User: The target is a four helix bundle protein from the Patescibacteria group.

Target sequence: MRTFRFLELPVYKDGKSFYRKCLFLTKNLNKQYWELGDQLRRAALSVCLNIAEGSAKYSDKDFKRFLENSLGSINEAIACLDIAYDNSLIKKATYEDLKVLAESITKQLEGLAKKLRSS

Starting binder: DEERRRELRWLRYMLIGALGGLEVDIEYLADTDDDDGSERTSERIAERIEEIADILARIREALQ

The two are predicted to dock like this:
Amino acid sequence: MRTFRFLELPVYKDGKSFYRKCLFLTKNLNKQYWELGDQLRRAALSVCLNIAEGSAKYSDKDFKRFLENSLGSINEAIACLDIAYDNSLIKKATYEDLKVLAESITKQLEGLAKKLRSS
Amino acid sequence: DEERRRELRWLRYMLIGALGGLEVDIEYLADTDDDDGSERTSERIAERIEEIADILARIREALQ
Repeated sequence: MRTFRFLELPVYKDGKSFYRKCLFLTKNLNKQYWELGDQLRRAALSVCLNIAEGSAKYSDKDFKRFLENSLGSINEAIACLDIAYDNSLIKKATYEDLKVLAESITKQLEGLAKKLRSS
Repeated sequence: DEERRRELRWLRYMLIGALGGLEVDIEYLADTDDDDGSERTSERIAERIEEIADILARIREALQ
């Protein structure tokens, strides 16, 4: 039975790992930065949710569109992390670790999207 | 046969993803001089290698 096949996708598993790291990170943020933390968590969750929704589509065109939405969400999450780093809210090592994981997710999403037909 | 074709197509998607992730991790490891980052990346590479091995085994099974 292959119900919920998106659960086995490496990019989805990496997306959950990325979200988990963002969740832990924002738990430690000073409350005056709640808006930045909230935005980061929402963007990171959206990476996962777009992969899941796209995998349910019957057409490659629709699947590709959701993968592109996921790419947008990973960029948004990175923007939040960059702002957090610039304001000394996270250590360089933490920022670099998350950036490498985000680059991995980006590469995976791009590779999948490239293989899907627009029609 | 249609069922097998769909399975192989899905396994290809998984393989593309896993290989893409591995490529990024290897590039980072080759370029970094951060010991802690290298250790974490090496652990992730090991996990991706296991993922790829599993995908390859499933492809072999689908061809039987």

Every structure and binding verdict here comes from prediction, not measurement.

Good or bad for binding: Met14Val?

Expert: Very bad, by prediction. Met14, in the binder's first helix, rests against target Glu8 and Pro10, and with valine no reliable complex emerges. A short, beta-branched side chain may fit this patch poorly.

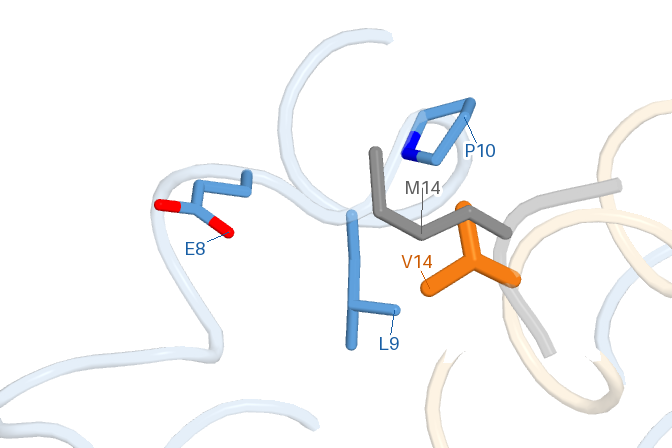
Met14Val beside target Glu8, Leu9 and Pro10, with the old side chain gray, the new one orange and target residues blue. Throughout, dashed lines are the polar contacts of just the one model drawn; the text counts only contacts that most of the models share.

User: I'm worried Glu3Ser might wreck binding. Should I be?

Expert: No, predicted binding stays about the same. Neither residue, near the binder's N-terminus, keeps a lasting contact with the target.

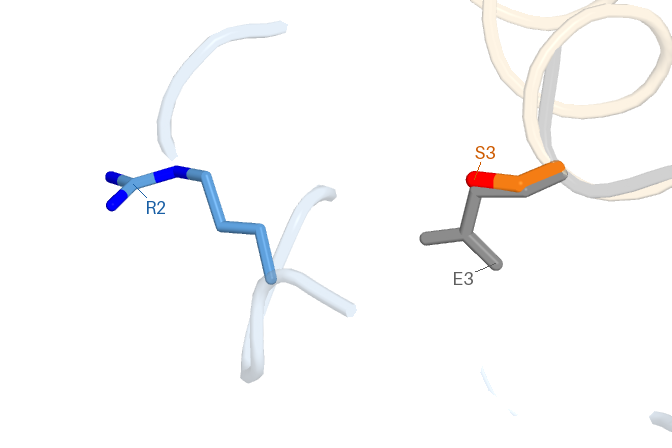
Glu3Ser, with target Arg2.

User: Relative to the running best, would Glu3Pro+Tyr13Arg+Gly21Leu raise or lower binding?

Expert: Lower it sharply, the prediction says, with no dependable placement of the binder. Binder Tyr13 lies against target Phe63, Leu112 and Leu116, a greasy patch that probably disfavors a charge. Leucine may also crowd target Ser104 and Gln108, which binder Gly21 only grazes.

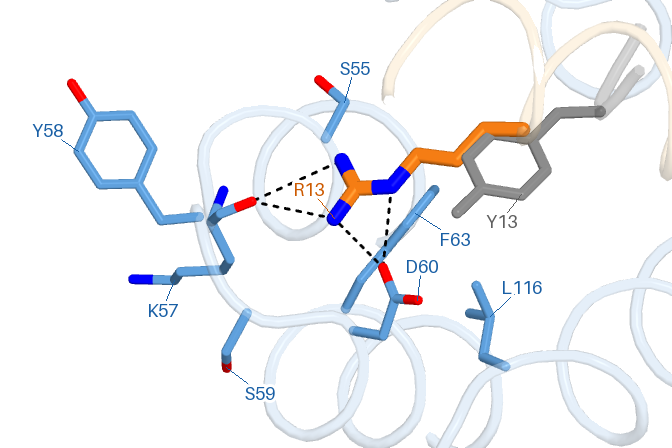
Tyr13Arg, with target residues including Asp60, Phe63 and Leu116.

User: Good or bad for binding: Tyr13Glu+Gly17Lys+Arg48Pro?

Expert: Predicted to be very bad. The binding arrangement becomes uncertain, and each mutation is suspect. Binder position 13 again gains a charge, lysine adds bulk beside target Gln108, and proline could kink the second helix while removing Arg48's bonds to target Asp14 and Ser104.

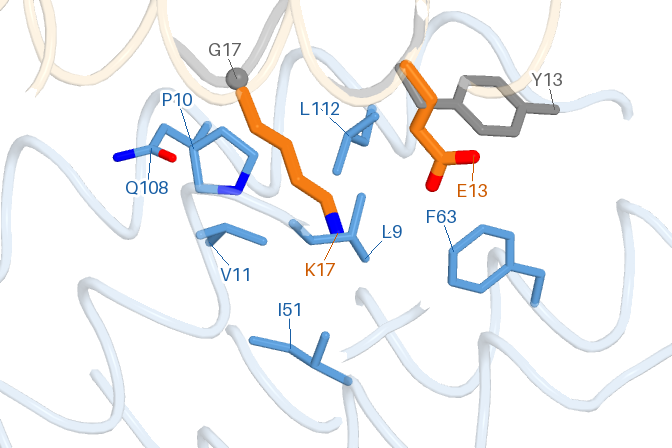
Tyr13Glu and Gly17Lys overlaid on the earlier design's pose, near target Pro10, Phe63, Gln108 and Leu112.

User: Should I worry about Arg6Gly+Arg44Gln+Arg48Gln?

Expert: Yes, binding is predicted to worsen. Binder Arg44 and Arg48 form salt bridges with target Asp97 and Asp14, which glutamine cannot do. Binder Arg6 only brushes target Arg5, but glycine may loosen the helix. With no trustworthy model of this complex, the cause stays open.

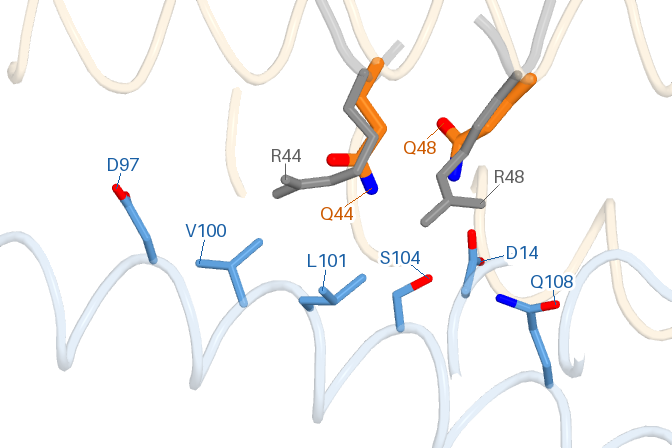
Arg44Gln and Arg48Gln, with target residues including Asp14, Asp97 and Ser104.

User: Would Gly17Ser be expected to raise or lower binding?

Expert: Raise it greatly, by prediction, making this mutant the running best. Glycine hardly reaches target Gln108, whereas serine hydrogen-bonds to it and to the backbone of target Val11, and nestles against Pro10. A small hydroxyl seems to satisfy polar groups in a tight space.

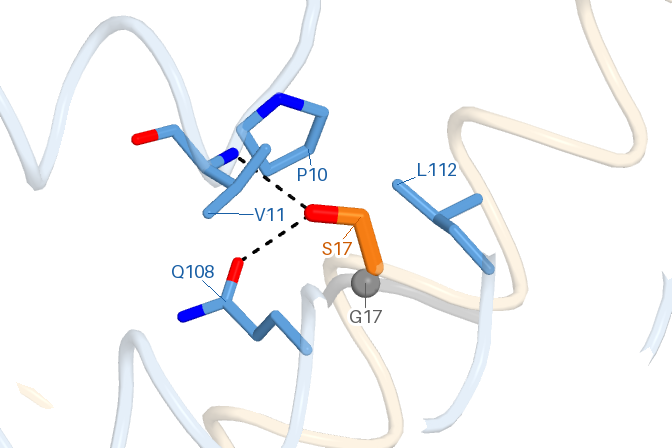
Gly17Ser among target Pro10, Val11, Gln108 and Leu112.

User: Good or bad for binding: Met14Leu?

Expert: Neither, as modelled, so Met14 stays. Both side chains cover target Glu8, Leu9 and Pro10, suggesting that leucine supplies the shape valine lacks.

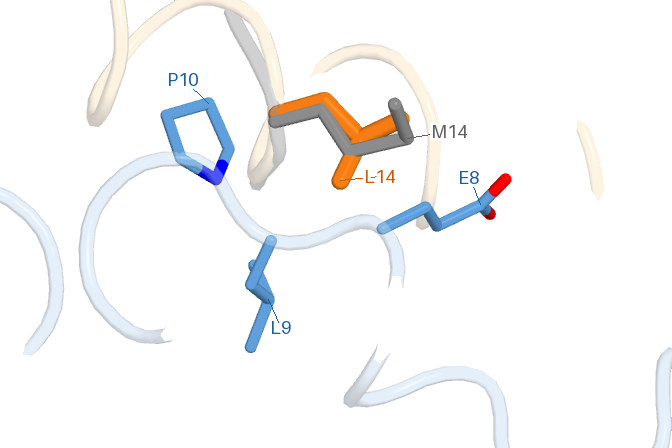
Met14Leu beside target Glu8, Leu9 and Pro10.

User: I'm worried about Glu7Pro+Tyr28Phe+Glu51Arg. Should I be?

Expert: Yes, weaker binding is expected. Proline gives up salt bridges to target Arg2 and Arg5, and binder Arg51 puts a positive charge by target Lys13, where glutamate forms a salt bridge. Phenylalanine keeps tyrosine's contact with target Val100, so the lost charge pairs are likelier causes.

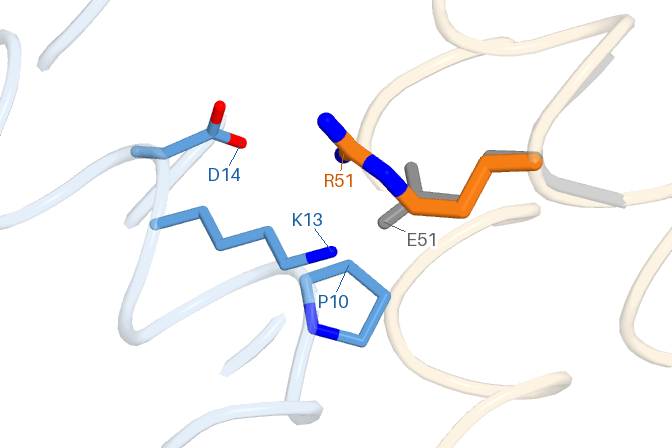
Glu51Arg, with target Pro10, Lys13 and Asp14.

User: Would Tyr13Met+Gly20Ala+Val24His raise or lower binding?

Expert: Raise it, the prediction says, and all three join the running best. Methionine keeps the hydrophobic contacts with target Phe63, Leu112 and Leu116, and alanine settles against target Gln108. Histidine adds contact with target Val100 and a hydrogen bond to Glu103. This mutant cannot separate their contributions.

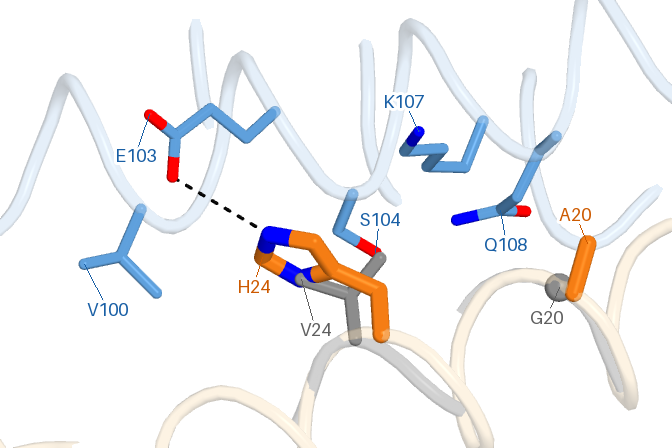
Val24His and Gly20Ala along target Val100, Glu103, Ser104, Lys107 and Gln108.

User: Good or bad for binding: Trp10His+Met13Ile+Gly21Leu?

Expert: Very bad, as computed. Histidine loses target Phe6, isoleucine trades target Leu116 for Leu9, and leucine presses on target Gln108. The binder shifts, and its Ser17 loses the bond to target Val11. Bulk at binder position 21 could be responsible, though the other mutations may contribute.

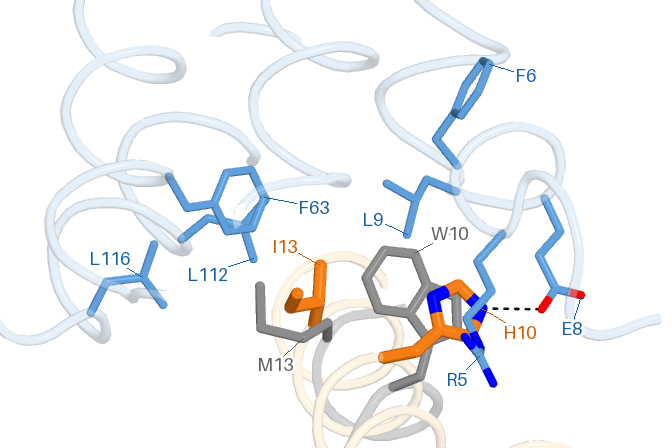
Trp10His and Met13Ile, with target residues including Phe6, Leu9, Phe63 and Leu116.

User: Should I worry about Arg12Glu+Met14Leu+Ser38Ala?

Expert: No, it is predicted to enhance binding, and it becomes the running best. Binder Glu12 replaces a like-charge encounter with target Lys115 by a salt bridge. Leucine adds contact with target Leu9, while binder position 38 has no stable contact either way. Since Met14Leu alone is neutral in an earlier design, the charge reversal is the likeliest contributor, though it is not isolated.

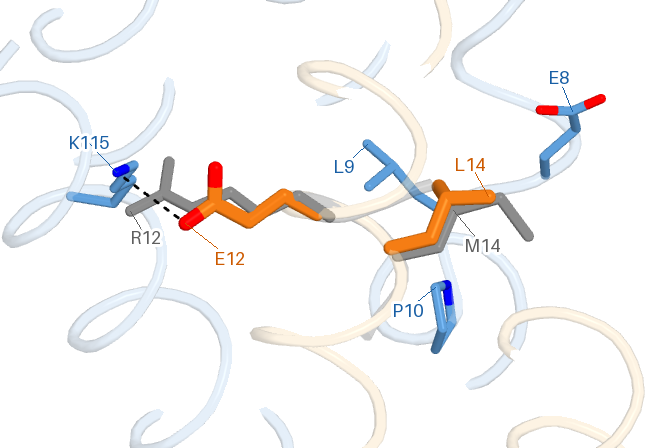
Met14Leu and Arg12Glu, with target Glu8, Leu9, Pro10 and Lys115.

User: Relative to the running best, would Gly21Leu+Tyr28Leu+Arg40Asn raise or lower binding?

Expert: Lower it a great deal, by prediction. Binder Leu21 again meets target Gln108, asparagine drops the salt bridge to target Asp97, and binder Leu28 still touches target Val100. Every mutant carrying Gly21Leu fares much worse, hinting at crowding, but it never appears alone.

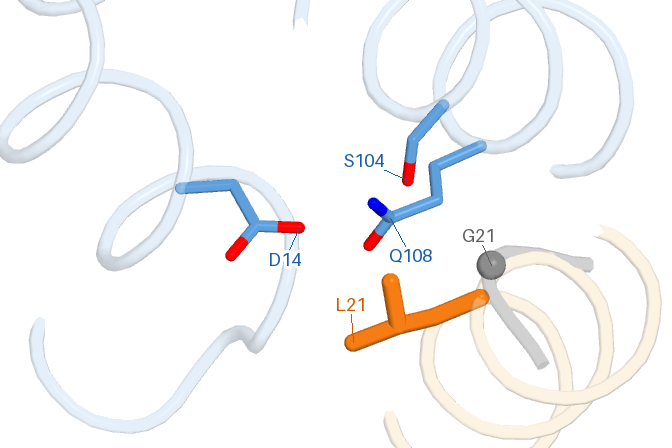
Gly21Leu near target Asp14, Ser104 and Gln108.

User: Good or bad for binding: Ala20Tyr+His24Val+Thr41Ala?

Expert: Neither, in the prediction, so none is kept. Tyrosine spreads over target Lys107, Gln108 and Gly111, valine forfeits the hydrogen bond to target Glu103, and alanine loses only a glancing touch on target Val100. The effects may cancel, or each may be small.

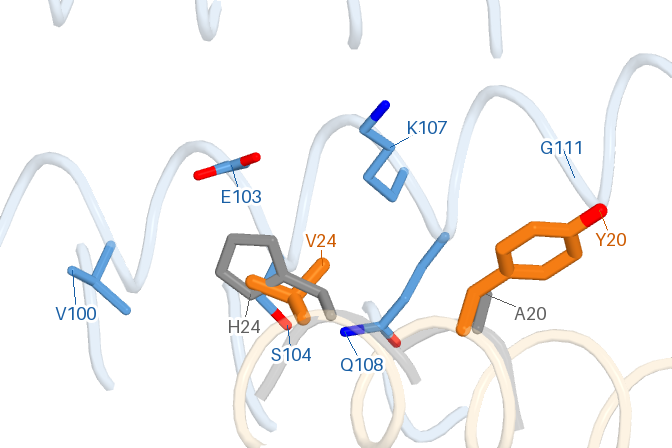
His24Val and Ala20Tyr, with target residues including Glu103, Lys107, Gln108 and Gly111.

User: I'm worried His24Val alone might wreck binding. Should I be?

Expert: No, it seems to leave predicted binding alone, and His24 stays. Valine still lies against target Glu103, Ser104 and Lys107, so histidine's hydrogen bond looks dispensable. The earlier gain may owe more to binder Met13 or Ala20.

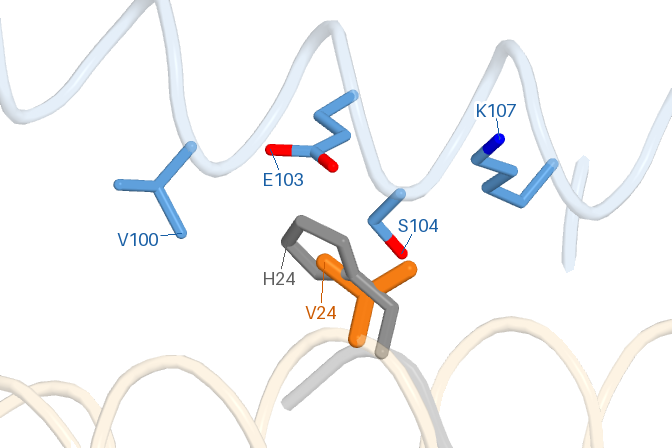
His24Val beside target Val100, Glu103, Ser104 and Lys107.

User: Would Arg58Lys raise or lower binding?

Expert: Neither; binding is expected to hold about steady, so Arg58 remains. Lysine loses the salt bridge to target Glu8 but also escapes the like charge of target Arg2, perhaps an even trade.

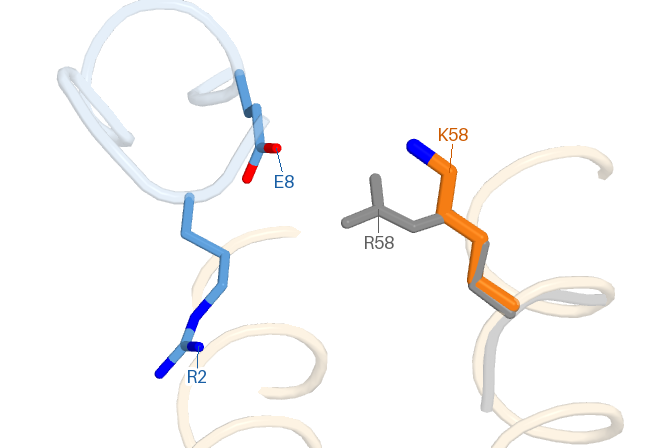
Arg58Lys, with target Arg2 and Glu8.

User: Good or bad for binding: Arg48Tyr?

Expert: Neither good nor bad, as modelled, and the running best stands. Tyrosine replaces the salt bridge to target Asp14 with hydrogen bonds to target Asp14, Ser104 and Gln108, which apparently compensate.

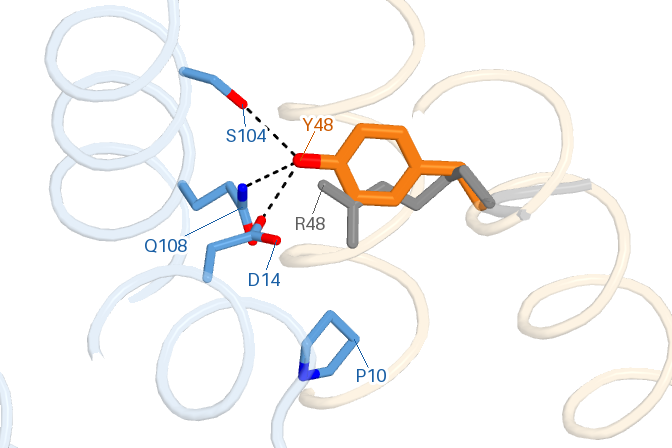
Arg48Tyr among target Pro10, Asp14, Ser104 and Gln108.

User: Should I worry about Leu14Ser+Ser17Ala+Ala18Asp?

Expert: Yes, predicted binding falls steeply. Binder Ser14 retains only target Pro10, and alanine cannot make Ser17's hydrogen bonds to target Val11 and Gln108. Aspartate also sets a charge against the nonpolar ring of target Pro10. All three plausibly cost something.

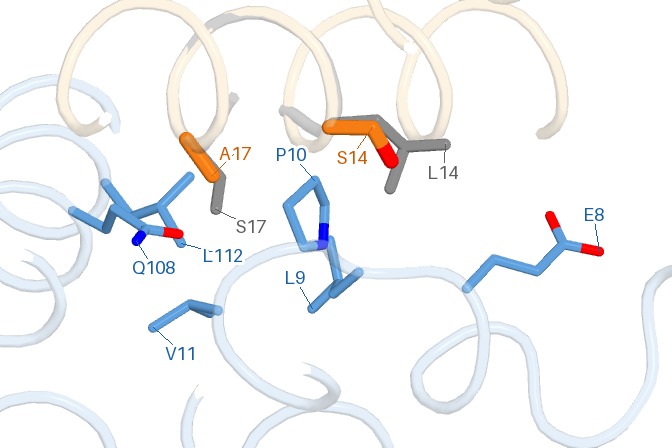
Ser17Ala and Leu14Ser, with target residues including Leu9, Pro10, Val11 and Gln108.

User: Would Leu14Ile+Asp25Asn+Arg44Met be expected to raise or lower binding?

Expert: Lower it markedly, the prediction says. Isoleucine loses target Leu9, methionine leaves target Leu101, and asparagine skims target Ser104 as aspartate does. These modest changes do not fully explain the drop, though isoleucine shares valine's beta-branching.

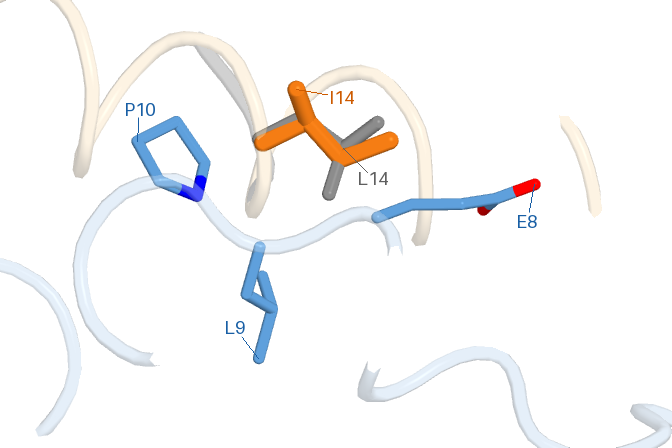
Leu14Ile beside target Glu8, Leu9 and Pro10.

User: Which design is best overall, and what does this target want?

Expert: The best carries Arg12Glu+Tyr13Met+Met14Leu+Gly17Ser+Gly20Ala+Val24His+Ser38Ala. It is predicted to bind far better than the start, with a confidently modelled interface.

Its sequence: DEERRRELRWLEMLLISALAGLEHDIEYLADTDDDDGAERTSERIAERIEEIADILARIREALQ

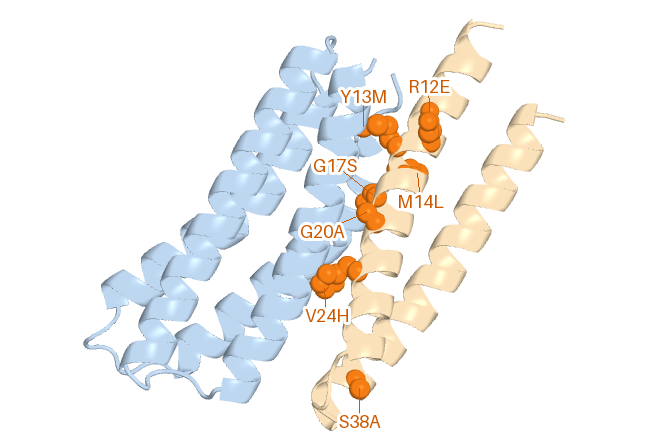
The final complex, with the target pale blue, the binder pale orange and side chains that differ from the start as orange spheres.

The predictions favor a binder whose first helix carries most of the interface. The clearest preference is serine at 17, bonding to target Gln108 and the Val11 backbone. Around it, they favor methionine or leucine at 14 against target Glu8 to Pro10, and a hydrophobic residue at 13 against target Phe63, Leu112 and Leu116. Binder Trp10 and Ile16 extend this packing, and position 24 accepts histidine or valine.

Complementary charges also appear favored, although the evidence comes from combined mutations: binder Glu7, Glu12 and Glu51 face target Arg2, Lys115 and Lys13, and binder Arg40 faces target Asp97. Arginine or tyrosine at binder position 48 can engage target Asp14.

In the binder, the predictions argue against valine at 14 and, less directly, against isoleucine or serine there, a charge at 13 or 18, losing the hydroxyl at 17, replacing Gly21 with something as bulky as leucine, and proline within the helices.